Edits to a nanobody against a Penicillium thioesterase domain-containing protein

The nanobody covers a patch of strands and neighbouring loops on a thioesterase domain-containing protein from Penicillium, where leucines and a tryptophan lie among charged and polar side chains. All structures and binding effects described here are computed predictions, not experimental measurements.

Target sequence: MMNSLLQGYRPTFKPHPLGREAESLLLLSPAQQMCYYNGKLFGGYIALLMDRIIADCCKPAVTAYLNTSYLQSVPPTAPILLRAWPDRVEGRKIFLKGSLQIPGKASQDWIEAVKTEALFIGPKDPE

Starting nanobody: QVQLVESGGGVVQAGGSLRLSCAASGSGIRIKATAWYRQAPGNVRRLVAAILSDTGDTNYEDSVRGRFTISRDNAENTVSLQMNSLKPEDTAIYYCNVVFRRSGSSKLRSSWGQGTQVTVSS

Predicted starting complex, target first:
């Protein structure tokens, strides 16, 4: 079940001073193109994608909260870029940011359609 | 910069076929995806089909699924859209959108072609 929801999800990583950044460029299969409203990707599924890309920055930490802002509708058929990176670390608290980006209409720059601010909790030391 | 050359548009009778091509070039870039969009008169530009360069994964708008095929030439940075069983509703300006990244940059960018007219007559 989870594998079909994440079909095509293949994160790559880049070093970051607080750990690592993650990104994944996706085309959703027909089964993943969940729309509650016509032409708009289901917000709950978007939150699942955001949780996953953020978790990949900080495994094995677990989600405490995801504060997700839906800035523009996400067409289910467009390519999407998921990105996540750490913002700050306070002991076991790892604060992260996430972004879902889609192609811009009139410029070369991609636009941010979804933004997430998250808190993940790391394991007790030693692991 | 990315330079795009689109070709293959034209006028065809309903039931006919056309093949669009989008060739991308530029120094210091890596192509990540290519998509075709179309815009009919009085409408917004909408995605028709897309393909990821690294995986070959594809996607299609429902109205063209089964009739159109997007493919990438492995020997070249050329992406084609084979359009079969064309209908008058397919009449539009078709635009290629190439998704790329410059060497040393984490930023994704897109470049749009100038567009090519496809007209399907009954």
């Amino acid at each position: 079940m989870m594998n079909s929801l994440l079909q095509g999800y293949r994160p790559t990583f880049k070093p970051h001073p607080l750990g690592r950044e993650a990104e994944s460029l996706l085309l959703l299969s027909p089964a993943q193109q969940m729309c509650y409203y016509n032409g708009k990707l289901f917000g709950g599924y978007i939150a699942l994608l955001m949780d996953r890309i953020i978790a990949d920055c900080c495994k094995p930490a677990v989600t405490a909260y995801l504060n997700t802002s839906y800035l523009q509708s996400v067409p289910p058929t467009a390519p999407i870029l998921l990105r996540a990176w750490p913002d700050r670390v306070e002991g076991r608290k790892i604060f992260l940011k996430g972004s879902l980006q889609i192609p811009g209409k009139a410029s070369q720059d991609w636009i941010e359609a979804v933004k997430t601010e998250a808190l993940f909790i790391g394991p007790k030391d030693p692991e | 910069q990315v330079q795009l050359v689109e070709s293959g548009g034209g006028v065809v009778q309903a039931g006919g076929s056309l093949r669009l091509s989008c060739a991308a070039s530029g120094s210091g870039i890596r192509i990540k995806a290519t998509a075709w969009y179309r815009q009919a008169p009085g409408n917004v530009r909408r995605l028709v089909a897309a393909i990821l360069s690294d995986t070959g994964d594809t996607n299609y708008e429902d109205s063209v699924r089964g009739r159109f095929t997007i493919s990438r030439d492995n020997a070249e940075n050329t992406v084609s859209l084979q359009m079969n069983s064309l209908k008058p509703e397919d009449t539009a300006i078709y635009y290629c959108n190439v998704v790329f990244r410059r060497s040393g940059s984490s930023k994704l960018r897109s470049s749009w072609g100038q567009g090519t007219q496809v007209t399907v007559s009954s």

Numbering is sequential along each chain, with no antibody scheme. Initially, the binder's CDR2 loop rests on target Leu25, Leu27 and Arg10, while CDR3 meets target Glu23, Leu81 and the stretch from Gln108 to Trp110. Each mutant is made from and compared with the working design, the best so far.

Ser110 to Tyr, in CDR3, ranks far worse. The serine hydrogen bonds to target Trp110 and pairs backbone to backbone with target Gln108. The mutant cannot be placed reliably on the target, perhaps because the long phenol side chain fits poorly beside this pairing.

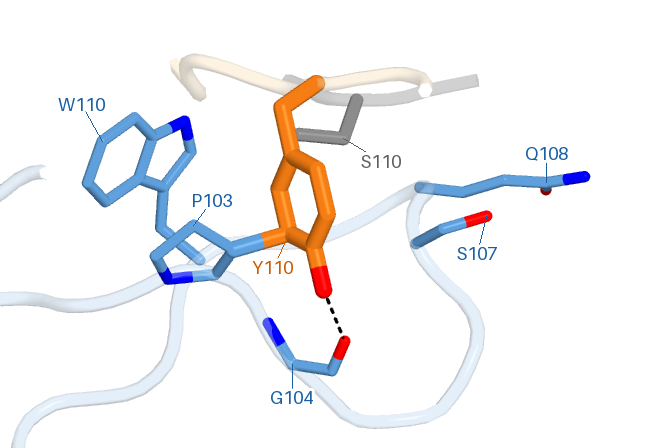
Ser110 to Tyr near target Gln108 and Trp110, with the old side chain gray, the new one orange and target residues blue. Only one of the repeated predictions is pictured each time, with dashes for its possible hydrogen bonds; a bond that most other predictions lack is treated as absent in the text.

A mutant combining Thr55 to Glu in CDR2 with Ser106 to Asp, Leu108 to Ser and Ser110 to Phe in CDR3 comes out far behind in the prediction. Its position on the target is uncertain. Removing the leucine that lies against target Leu81 and Trp110 is one plausible cost, but no edit is isolated.

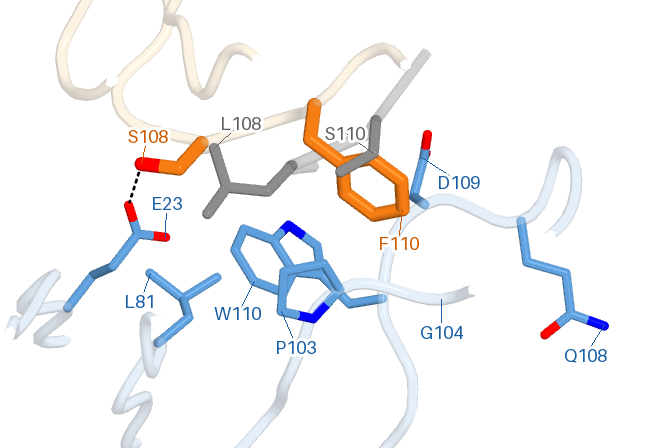
Ser110 to Phe and Leu108 to Ser, with target Leu81, Gln108 and Trp110.

Ile51 to Met, Thr55 to Trp and Thr58 to Asn in CDR2, with Lys107 to Tyr in CDR3, are predicted to weaken binding. The CDR2 positions keep their contacts. The uncharged tyrosine gives up the lysine's salt bridge to target Asp109, and binder Ser110 loses its hydrogen bond to target Trp110; either loss may contribute.

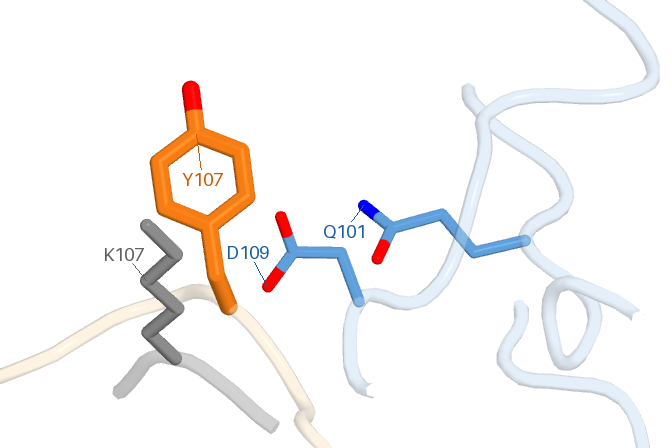
Lys107 to Tyr, with target Gln101 and Asp109.

Arg101 to Glu, in CDR3, is predicted to be strongly deleterious. The arginine forms a salt bridge with target Glu23, and the mutant has no dependable binding arrangement. Repulsion between two carboxylates is the likely reason.

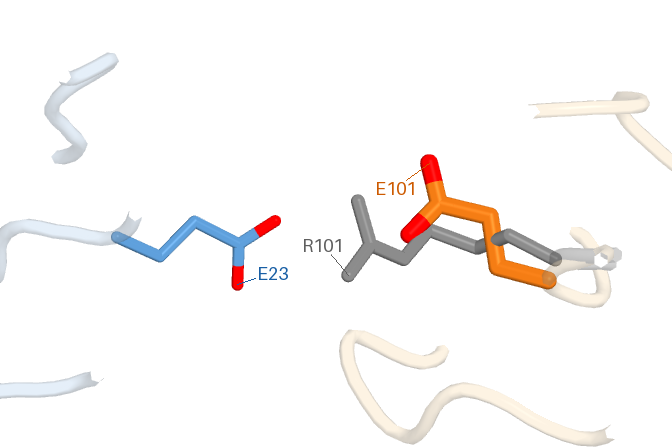
Arg101 to Glu beside target Glu23.

Arg109 to Gln, in CDR3, ranks better and enters the working design. The arginine lies against target Gln108 and forms a salt bridge with Asp109, whereas the glutamine only grazes target Gln108 and Trp110. Binder Asp57 also loses its salt bridge to target Arg10. These contacts do not explain the gain.

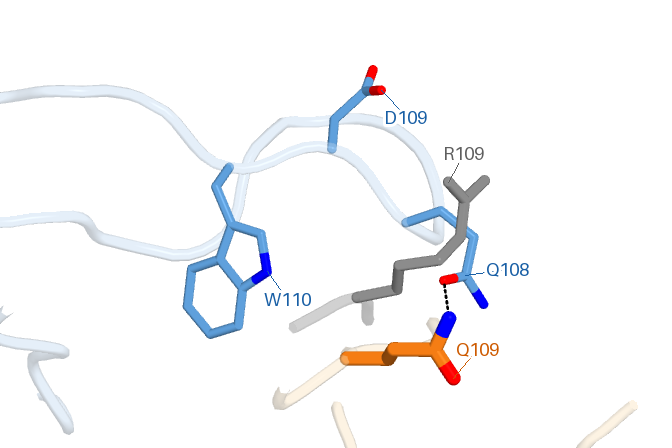
Arg109 to Gln, with target Gln108, Asp109 and Trp110.

Leu108 to Lys, in CDR3, is predicted to weaken binding greatly. The leucine sits against target Glu23 and Leu81, with its backbone hydrogen bonded to target Trp110. No reliable complex emerges with lysine, suggesting that a charge suits this partly hydrophobic spot poorly despite the nearby glutamate.

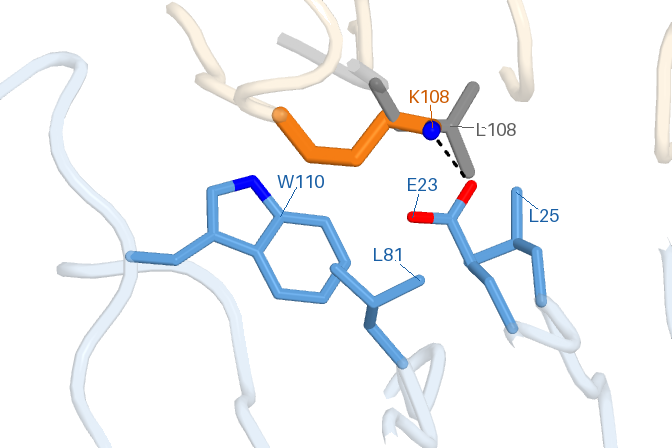
Leu108 to Lys among target Glu23, Leu25, Leu81 and Trp110.

Asp57 to His and Asn59 to Ile in CDR2, with Val99 to Ser and Ser110 to Ala in CDR3, rank far worse. Binder Asn59 hydrogen bonds to target Gln33 and the backbone of Leu28 and Thr77, bonds that isoleucine's hydrocarbon side chain cannot make. Serine at 99 also loses the valine's contact with target Leu25. Both losses plausibly matter, though their effects cannot be separated.

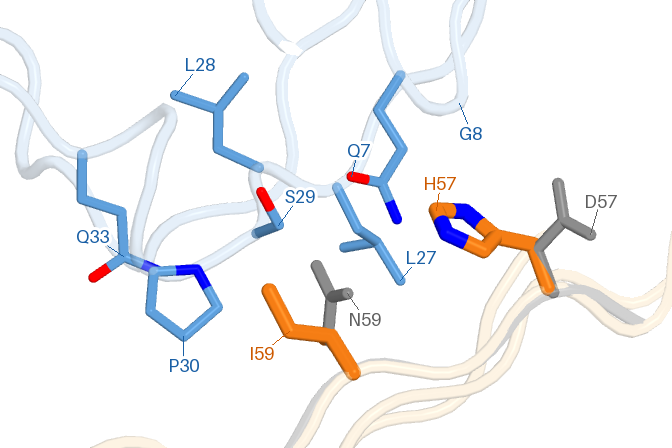
Asn59 to Ile and Asp57 to His near target Leu27, Leu28 and Gln33, with the old binder laid onto the new pose.

Asn97 to His, in CDR3, comes out behind in the prediction. Both side chains rest on target Pro103, so the contacts leave the difference unexplained.

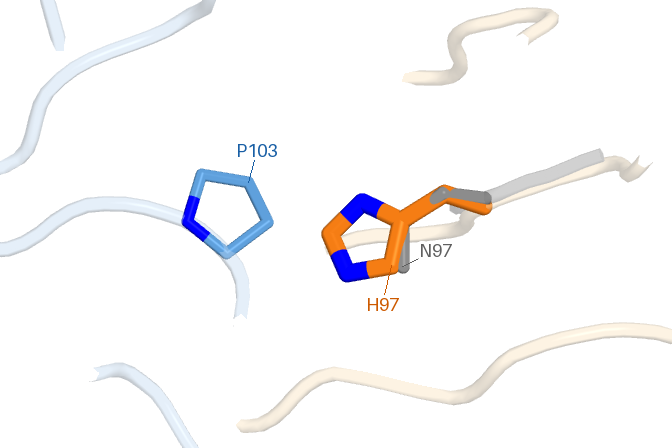
Asn97 to His beside target Pro103.

Val99 to Leu, in CDR3, is predicted to be deleterious. Either residue touches target Leu25 and Trp110. Since the partners and the hydrophobic character are unchanged, leucine's different branching may fit the space less well.

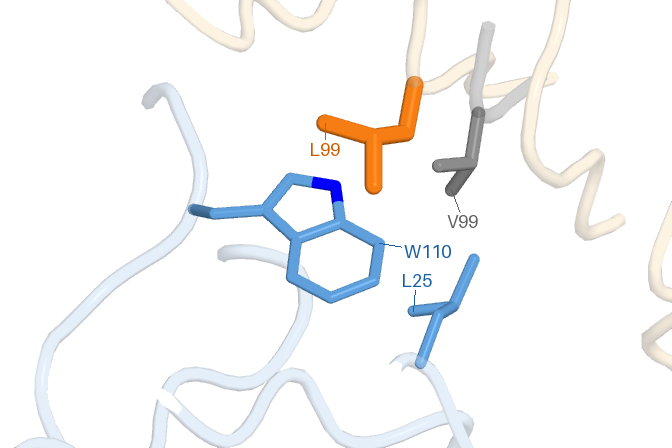
Val99 to Leu, with target Leu25 and Trp110.

With Asp57 to Leu, in CDR2, the mutant ranks far worse. Old and new side chains only brush target Leu27, but over in CDR3, binder Ser110 loses its backbone pairing with target Gln108. The effect may be indirect, as the local contacts offer no explanation.

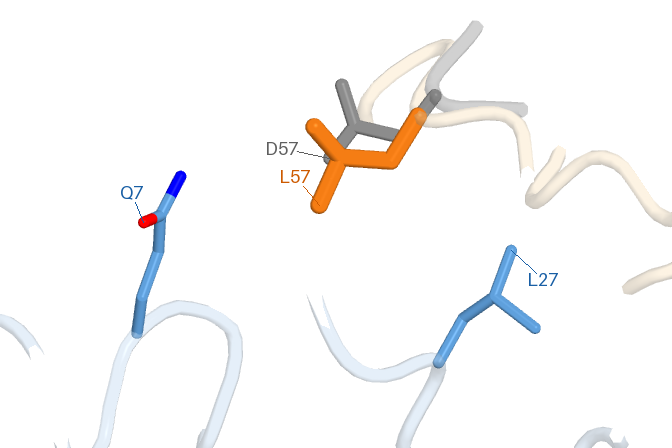
Asp57 to Leu, with target Gln7 and Leu27.

Ala50 to Tyr in CDR2, with Leu108 to Phe, Ser110 to Lys and Ser111 to Leu in CDR3, is predicted to weaken binding sharply. Beforehand, binder Ala50 lies against target Leu27 and Pro79, and binder Ser111 hydrogen bonds to target Ser107. Every replacement is larger, so crowding may be why the mutant has no trustworthy placement, but no single edit can be blamed.

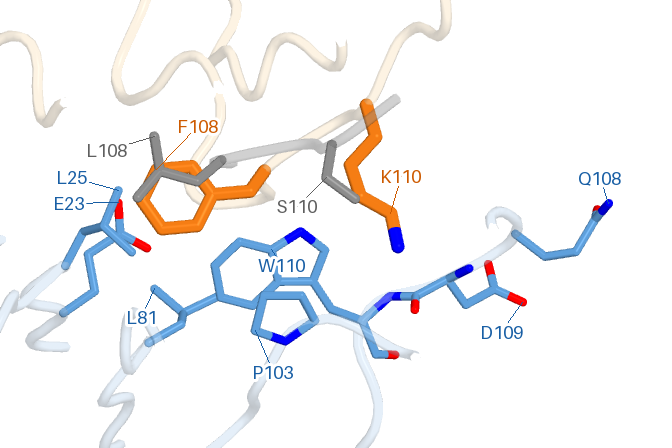
Ser110 to Lys and Leu108 to Phe, with target Leu81, Gln108 and Trp110.

Arg101 to Lys, in CDR3, is predicted to be neutral, and the working design stays as it is. The salt bridge with target Glu23 fades to a marginal contact. Set beside the glutamate mutant, this suggests that keeping a positive charge matters more than the exact pairing.

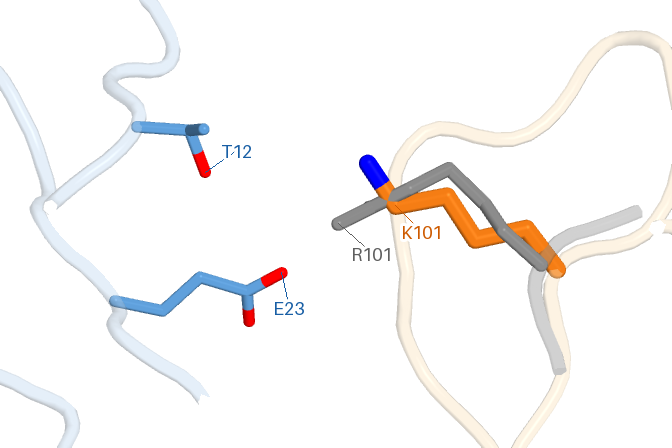
Arg101 to Lys, with target Thr12 and Glu23.

Ser110 to His, in CDR3, comes out far ahead in the prediction and is carried forward. Histidine keeps the backbone pairing with target Gln108, adds a hydrogen bond to the backbone of Asp109, and nestles against target Pro103 and Ser107 through Trp110. Binder Trp112 also gains contact with Pro103. A compact ring with hydrogen-bonding nitrogens appears to suit this loop in a way that the larger tyrosine does not.

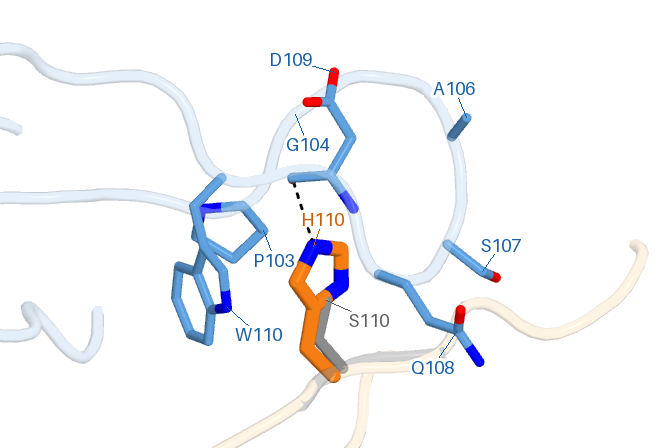
Ser110 to His, with target Pro103 and Ser107 through Trp110.

Lys32 to Arg in CDR1, with Asn97 to Gln, Ser106 to Glu and Ser111 to Ala in CDR3, ranks far worse. In the working design, Asn97 and Ser106 rest on target Pro103 and Lys14 respectively, while the other two hardly reach the target. Although glutamate could in principle pair with Lys14, the modelled complex is too uncertain to reveal a cause.

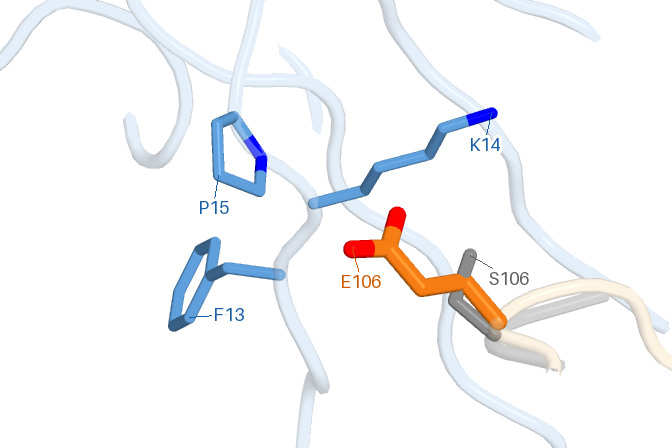
Ser106 to Glu near target Phe13, Lys14 and Pro15, with the mutant laid onto the earlier design's pose.

Ala35 to Leu in CDR1, Ala50 to Leu in CDR2, and Asn97 to Met and Val99 to Thr in CDR3 are together predicted to be deleterious. The binder shifts: position 97 leaves target Pro103, position 99 leaves Leu25, and framework Leu47 trades target Thr77 and Ala78 for Leu27. A new salt bridge from binder Lys32 to target Glu23 apparently does not compensate.

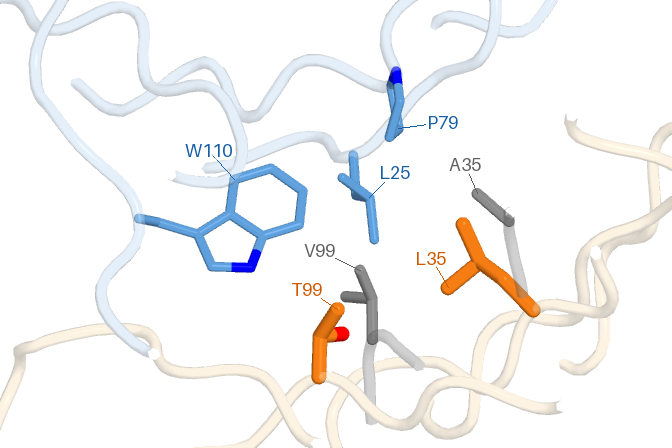
Val99 to Thr and Ala35 to Leu, with target Leu25, Pro79 and Trp110.

Val99 to Ile, Arg101 to Lys, Arg102 to Leu and Leu108 to Met, all in CDR3, are predicted to strengthen binding and join the working design. Isoleucine keeps target Leu25 and Trp110 and also reaches Pro79, while methionine lies against target Leu81 and Trp110. Lysine holds the salt bridge to target Glu23, and position 102 has no lasting contact either way. Improved hydrophobic fit may outweigh contacts lost by binder Ala35 and Trp112, but the credit belongs to the set.

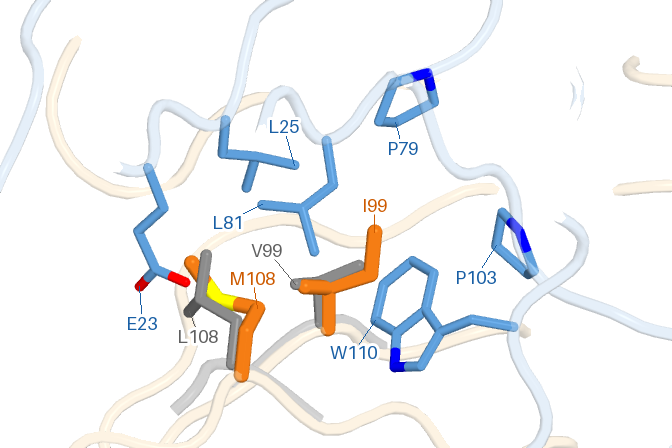
Leu108 to Met and Val99 to Ile, with target Leu25, Pro79, Leu81 and Trp110.

Asn59 to Tyr, in CDR2, comes out far behind in the prediction. Tyrosine retains contact with target Leu27 but loses the hydrogen bonds to Leu28, Thr77 and Gln33, and contacts elsewhere rearrange. As the earlier isoleucine mutant also suggests, the small amide seems particularly suited to bridging these target loops.

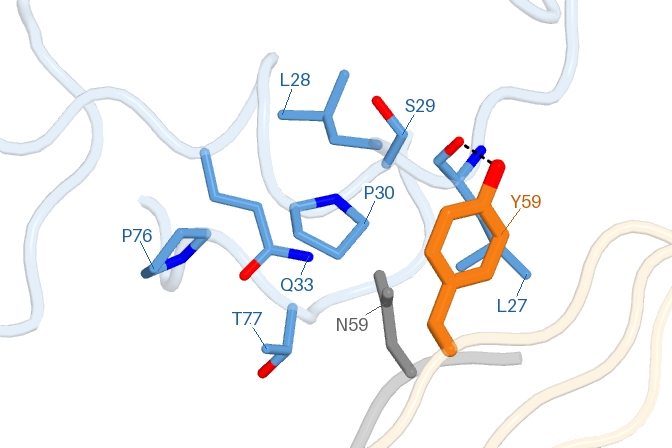
Asn59 to Tyr, with target Leu27, Leu28, Gln33 and Thr77.

The best design overall carries Val99 to Ile, Arg101 to Lys, Arg102 to Leu, Leu108 to Met, Arg109 to Gln and Ser110 to His. It ranks far better than the starting nanobody, and its interface is predicted with confidence.

Final sequence: QVQLVESGGGVVQAGGSLRLSCAASGSGIRIKATAWYRQAPGNVRRLVAAILSDTGDTNYEDSVRGRFTISRDNAENTVSLQMNSLKPEDTAIYYCNVIFKLSGSSKMQHSWGQGTQVTVSS

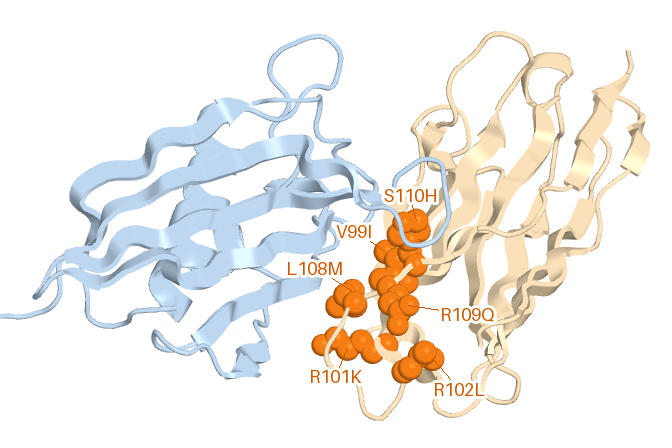
The final complex, with the target pale blue, the binder pale orange and side chains that differ from the start as orange spheres.

Against this target, the predictions favor a hydrophobic centre flanked by hydrogen bonds to loop backbone. Binder Ile99 and Met108 cover target Leu25, Pro79, Leu81 and Trp110; a beta-branched hydrophobic residue appears to suit 99, and a flexible nonpolar one 108. On one flank, binder His110 engages the target stretch from Pro103 to Trp110, supported by binder Asn97 and Trp112. On the other, binder Asn59 links target Leu28, Gln33 and Thr77, with binder Leu47, Ala50 and Leu52 adding nonpolar contact. A positive residue at binder 101 complements target Glu23, and binder Asp54 pairs with target Arg10.

The predictions disfavor glutamate at binder 101, lysine at 108, tyrosine at 59 or 110, histidine at 97, and leucine at 57 or 99. They do not favor keeping every salt bridge, since glutamine at 109 ranks above the arginine that forms one.